# Side-chain swaps in a minibinder against a tRNA-specific adenosine deaminase

The target is the tRNA-specific adenosine deaminase of Alkalibaculum bacchi.

Target sequence: MEIALDIAKEGMKTGEVPVGAIIVKNNEIISMAHNEVETSTNPIAHAEVLAIQRACEILGNWRLTDCTLYVTLEPCIMCMGAILNSRISKLVYGAGDNKLGAVESQSDFIHNPLFRNIEIYPGILEEECVDLMQEFFQKIRWSGGQL

Starting binder sequence: SRRAERDLAEARQAMGELRVTLRRFEEAGGGNASPEAVALLDAKDRVARRAWDKLMVENEPGEVPEEIQRALAREILDLSVRYKRQMREVRAAQ

Structure prediction before any mutation:
């Protein structure tokens, strides 16, 4: 999770919401990404989607069986769909997202039978992940009141 | 190890206390709760989430059996969904 946080901080330097993601297989990092929504003018360029795409390219397989996704923020509905389709075995996330989070916040995908084969570990380094999100939005308010 | 046993016990106790408090809210209806009861539920949720995070972060792989980690992860997620449902009911009643 600490590596995902570092990647999130890199995205924040470019004005992105600081969400970082990594995909790990056999204790090796396969891919890393942060949000690129603003910088690529692409509303689906979430850290999770980009990390999944990159891992599939590196492994030469669209199925990410036995992979773990670490992400600093609770995935939204779109990203949970990408996670499901990719066959990822484990999802680990840090901060909850009360507005768009699909796992425990706005939805309860943990009780959906489509997701029963995915192990989900919430709230890992939660305070650190929350603090990074709060830091970003405070800077926006300080810098000109953009919300 | 000694730390792993302590952290596990703390996580189980905190989750148990949150479960009891959630049960009472669900039976009474969250929209009827006093501000003191809402604050108590919120405090129990924070304690449980902190204890869970500590258990998972401060212990080496293998110090807590993976089966136990998986079971507790499912429990904290269930408790979190229930907590957030109650808090939505509280907001709707305001």

All structures and outcomes described here are computed predictions rather than measurements, and real binding may differ.

## The target's segment from E119 to E126

In round 1, the V57K+E66D variant shows poorer predicted binding than the starting design, which remains the parent sequence, the best design so far. On binder helix 2, K57 lies against target L125 as valine does, but brings a charge to a nonpolar contact. On helix 3, the shorter D66 loses the salt bridge from E66 to target K90. Either swap could be responsible.

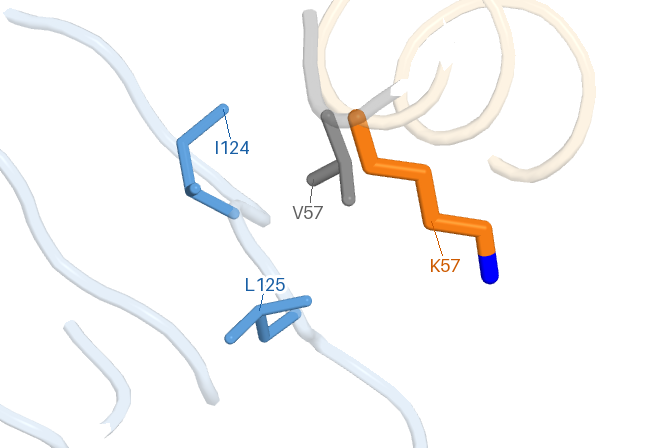
The V57K swap beside target I124 and L125, with the old side chain gray, the new one orange and target residues blue. Each close-up shows one of several predicted models, with close polar atoms joined by dashes; only those that persist from model to model count as bonds in the text.

When R49Q is present, in round 2, the binder's hold is expected to loosen greatly. In the parent sequence, R49 on helix 2 forms salt bridges with target E104 and E126. The variant cannot be placed reliably on the target, plausibly because a shorter, neutral glutamine cannot pair charges with these acids.

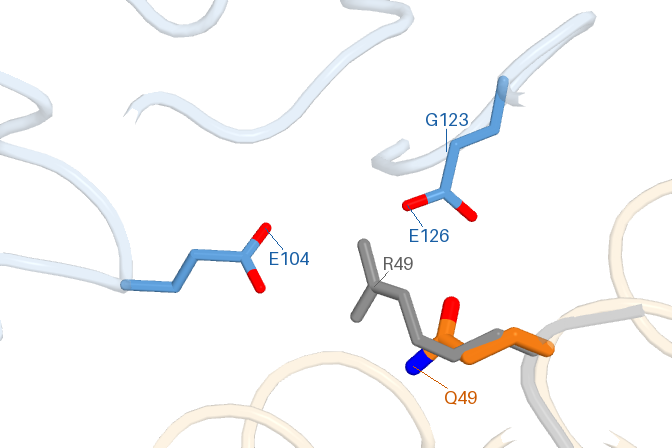
The R49Q swap with target E104, G123 and E126.

Round 3 brings W52A+R70N: predicted binding deteriorates sharply, and no dependable complex emerges. Binder W52, on helix 2, normally covers target Y121, P122 and I124 and hydrogen-bonds to the P122 backbone, while R70, on helix 3, forms a salt bridge with target E119. Alanine removes the ring and asparagine the charge, and their costs cannot be separated.

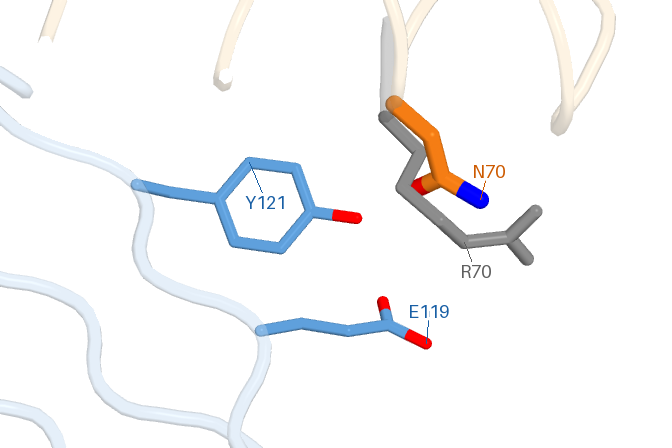
The R70N swap, overlaid on the earlier design's pose, with target E119 and Y121.

## The surfaces around target E104 and L125

The D78E+S80T variant of round 4 is compared with the parent sequence, and its modelled binding is judged better. Both helix 3 positions give up hydrogen bonds: E78 rests on target I110 instead of bonding to H111, and T80 keeps only its packing against target E104. Binder L77 also reaches target V103, while binder W52 loses its packing on target P122. Closer nonpolar fit may outweigh the lost bonds, though neither swap can be credited alone. Both are carried forward.

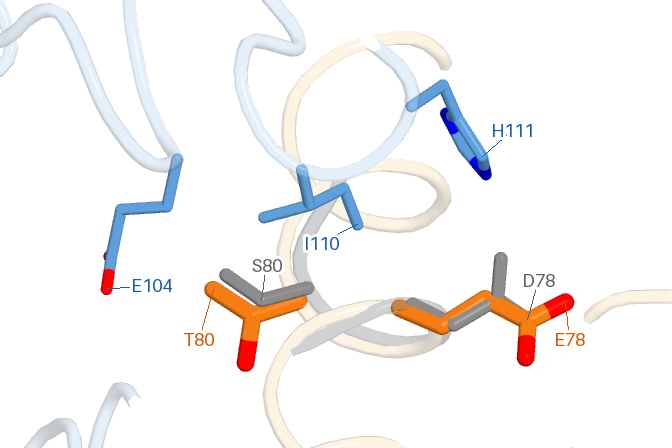
The D78E+S80T swaps with target E104, I110 and H111.

All told, the T21D+V57T variant of round 5 is predicted to bind more strongly, and it becomes the parent sequence. Position 21, on binder helix 1, has no lasting target contact before or after. T57 keeps valine's branched shape and its contact with target L125 while adding a hydroxyl, and binder R49 settles against target E126. These small changes do not clearly explain the gain.

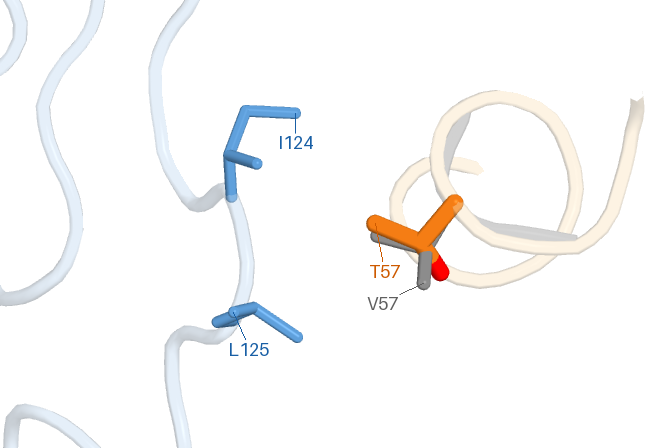
The V57T swap with target I124 and L125.

With R50Y+D53I, in round 6, the modelled binder appears to bind far less tightly. On helix 2, Y50 loses arginine's salt bridge to target E127. Binder D53 touches target I124 and hydrogen-bonds to the backbone of L125 and E126, whereas isoleucine, unable to make such bonds, lies against target G123 and E126. Binder W52 and T57 also leave target I124 and L125, respectively, which suggests a wider disturbance along the helix.

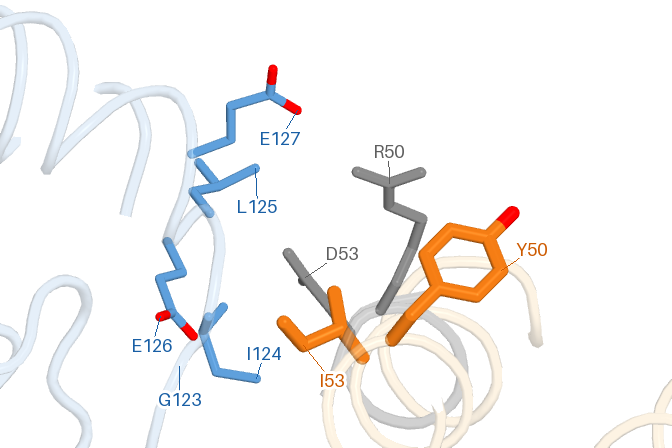
The R50Y+D53I swaps with target residues G123 through E127.

In round 7, the W52R+L77E variant shows much poorer predicted binding and has no reliable placement. In the parent sequence, L77 on helix 3 nestles among target V103, I110, I120 and P122, while W52 covers target Y121 and I124. Both swaps put charges against largely nonpolar surfaces, where shedding water is probably costly.

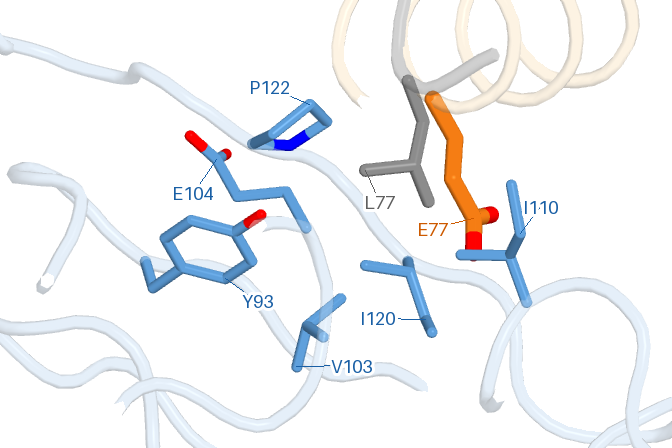
The L77E swap, overlaid on the earlier design's pose, with target V103, I110, I120 and P122.

## Helices 2 and 3 and their surroundings

Provided D45H is present, in round 8, the binder's hold is expected to tighten, and the swap joins the parent sequence. Neither residue at this helix 2 position steadily touches the target. About a turn away, however, binder R49 regains a salt bridge with target E104 and gives up packing on E126. Removing a nearby acid may free the arginine to face the target's acids.

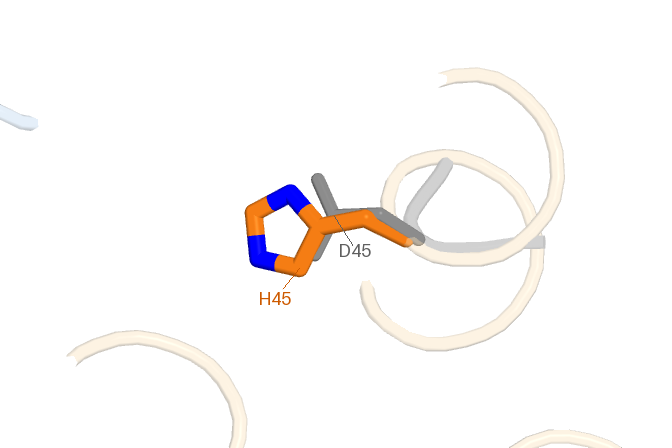
The D45H swap, with no target residue near enough to be drawn.

Round 9 introduces V47T+M56I on helix 2: predicted binding holds about steady, and the parent sequence stays. Position 47 makes no stable contact, and I56 covers target Y121 and I124 as methionine does, so either hydrophobic shape seems to serve. Elsewhere, binder Q69 gains a hydrogen bond to target Y121, and binder E66 loses its salt bridge to target K90.

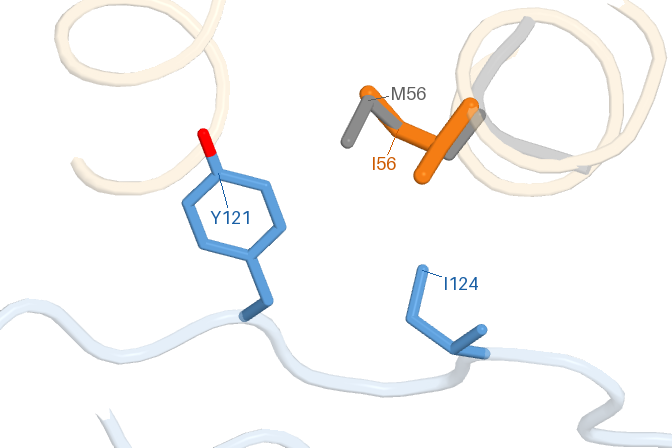
The M56I swap with target Y121 and I124.

In round 10, V47T+E89L is set against the parent sequence, and its computed binding is judged roughly equivalent. Neither position 47 on helix 2 nor position 89 on helix 3 engages the target before or after, which probably explains why their polarity matters little. The swaps are not kept.

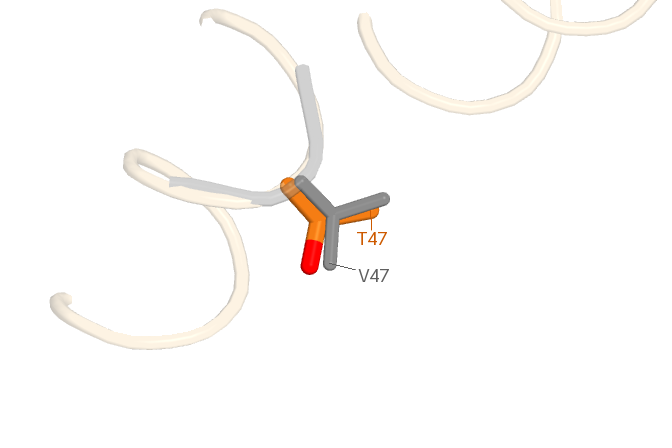
The V47T swap, with no target residue within drawing range.

Taken as a whole, the R74N+K84M variant of round 11 is predicted to bind far more weakly, and its position on the target is uncertain. On helix 3 of the parent sequence, R74 hydrogen-bonds to the backbone of target I110, while K84 bonds to target N98 and S105 and pairs with E104. Methionine lacks lysine's charged amino group and asparagine lacks arginine's reach, so either could undo a polar anchor.

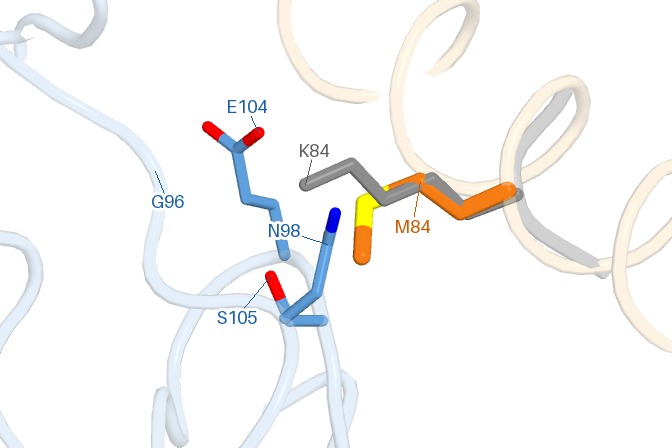
The K84M swap, overlaid on the earlier design's pose, with target G96, N98, E104 and S105.

With R23E+E58S, in round 12, the binder is expected to bind about as tightly as before, and the parent sequence is unchanged. The swaps reverse a charge on helix 1 and remove one from a loop, but neither the old nor the new residues keep contact with the target.

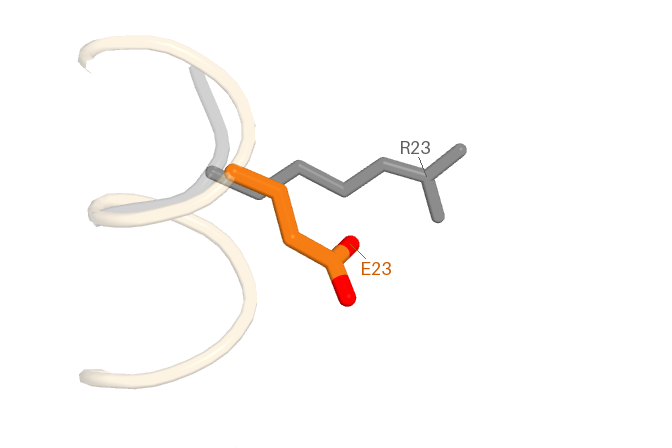
The R23E swap, with no target residue close enough to appear.

## Binder position 53 and the contact face of helix 3

In round 13, the D53V+V81Y variant shows much poorer computed binding. V53 touches target G123 and lacks aspartate's bonds to the target backbone. On helix 3, the bulky Y81 retains contact with target E104 and D108 and adds S107, but binder K84 stops packing against E104. Binder W52 and T57 lose the same contacts as in round 6, which points toward position 53 without excluding crowding by tyrosine.

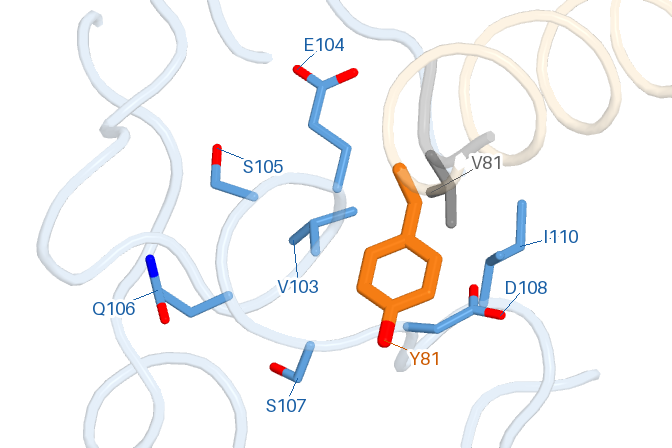
The V81Y swap with target E104, S105, S107 and D108.

When M56I+E60P is present, in round 14, the binder's grip is predicted to stay much the same, and neither swap is retained. Loop position 60 has no stable target contact with either residue, and I56 again preserves the packing on target Y121 and I124. As in round 9, binder Q69 bonds to target Y121 while binder E66 releases target K90, suggesting that this salt bridge is replaceable.

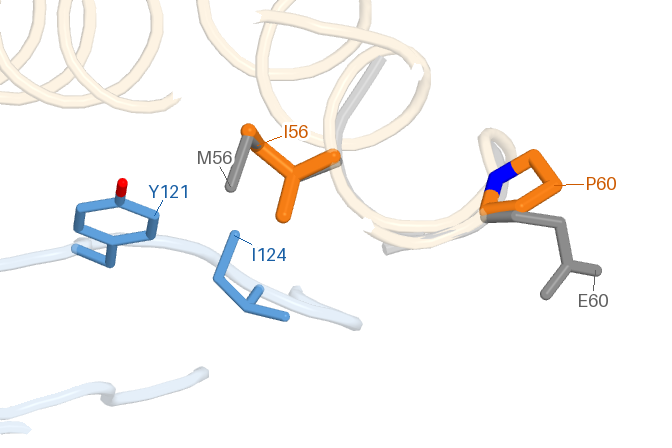
The M56I+E60P swaps with target Y121 and I124.

Round 15 tests D53I+L77M: modelled binding deteriorates greatly versus the parent sequence. M77 keeps most of leucine's contacts but misses target V103, and binder I76 comes away from target P122. I53 again forfeits the backbone hydrogen bonds, and binder W52 and T57 lose target I124 and L125. The recurring pattern implicates position 53, although methionine may contribute.

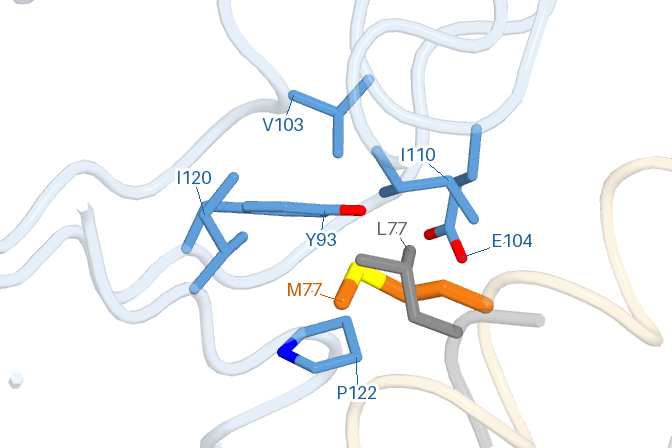
The L77M swap with target V103, E104, I110, I120 and P122.

The E66Q+A73L variant of round 16 is weighed against the parent sequence, and its predicted binding is judged far worse. Neutral Q66 loses the salt bridge to target K90, while L73, also on helix 3, still meets target Y121. Packing is lost between binder W52, T57 and R70 and target I124, L125 and E119, respectively. Since rounds 9 and 14 tolerate losing the salt bridge, the likelier cause is leucine's bulk wedging the surfaces apart.

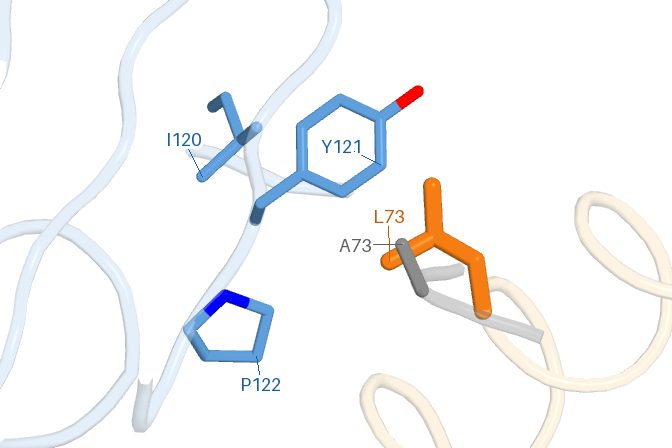
The A73L swap with target I120, Y121 and P122.

All told, the R49K+D53E variant of round 17 is expected to bind more weakly, although both charges are conserved. K49 pairs with target E126 but no longer with E104. E53 keeps the hydrogen bonds to the target backbone, yet rests on target L125 instead of I124, and binder W52 and T57 lose their packing on I124 and L125. Side-chain length and shape thus seem to matter alongside charge.

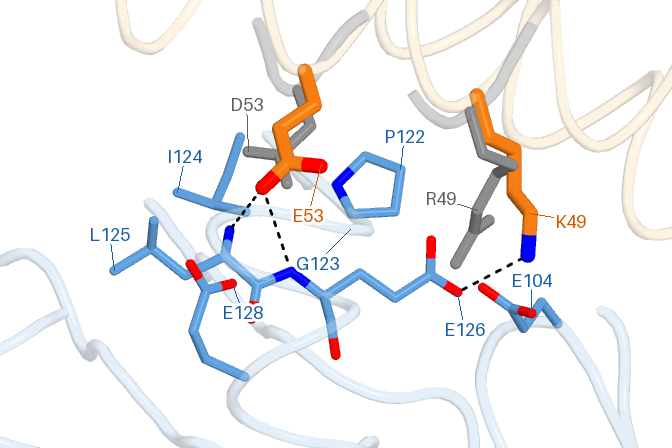
The R49K+D53E swaps with target E104, I124, L125, E126 and E128.

With D53V+L77V, in round 18, the modelled binder appears to bind far less tightly. V53 again exchanges the backbone bonds for contact with target G123, and binder T57 shifts from target L125 to I124, which binder W52 leaves. The smaller V77 keeps target I110 and P122 but loses V103, E104 and I120. An underfilled pocket may therefore compound the loss of aspartate.

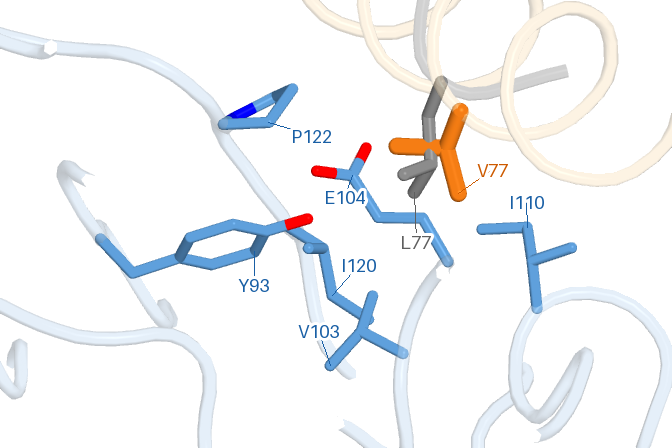
The L77V swap with target V103, E104, I110, I120 and P122.

## The interface as a whole

The best design is the parent sequence established in round 8. It carries T21D+D45H+V57T+D78E+S80T and is predicted to bind far better than the starting design, with a confidently modelled interface.

Final binder sequence: SRRAERDLAEARQAMGELRVDLRRFEEAGGGNASPEAVALLDAKHRVARRAWDKLMTENEPGEVPEEIQRALAREILELTVRYKRQMREVRAAQ

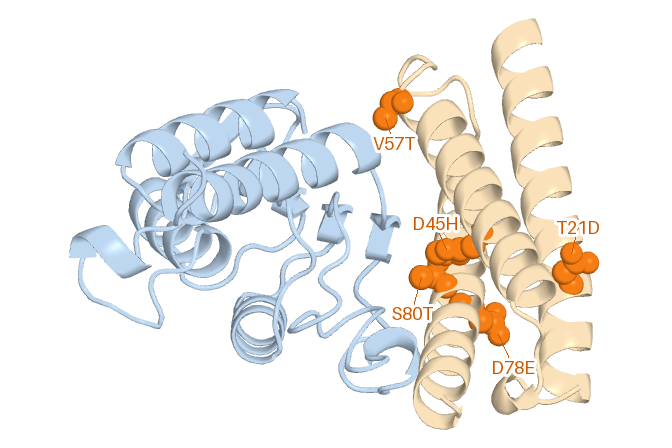
The whole final complex, with the target pale blue, the binder pale orange and side chains that differ from the start as orange spheres.

The predictions favor a binder that combines hydrophobic packing with precisely placed polar groups. On helix 2, they favor arginine at 49 for target E104 and E126, tryptophan at 52 over target Y121, P122 and I124, and aspartate at 53 for the backbone of target L125 and E126, despite the nearby acid E128. On helix 3, they favor a small residue at 73, leucine at 77 in the pocket around target I110 and I120, and lysine at 84 for target N98, E104 and S105. Binder arginines 50, 70 and 74 supply further polar contacts. Among these positions only 49 is tested alone, so the other preferences are inferred from paired swaps.

Binder position 56 accepts methionine or isoleucine, and the favored background has histidine at 45, threonine at 57 and 80, glutamate at 78 and aspartate at 21. The swaps tried at 23, 47, 58, 60 and 89 make little difference. The predictions argue against charges on the nonpolar contacts at 52, 57 and 77, added bulk at 73 and possibly 81, loss of positive charge at 49 or 84, and a hydrophobic or longer side chain in place of D53.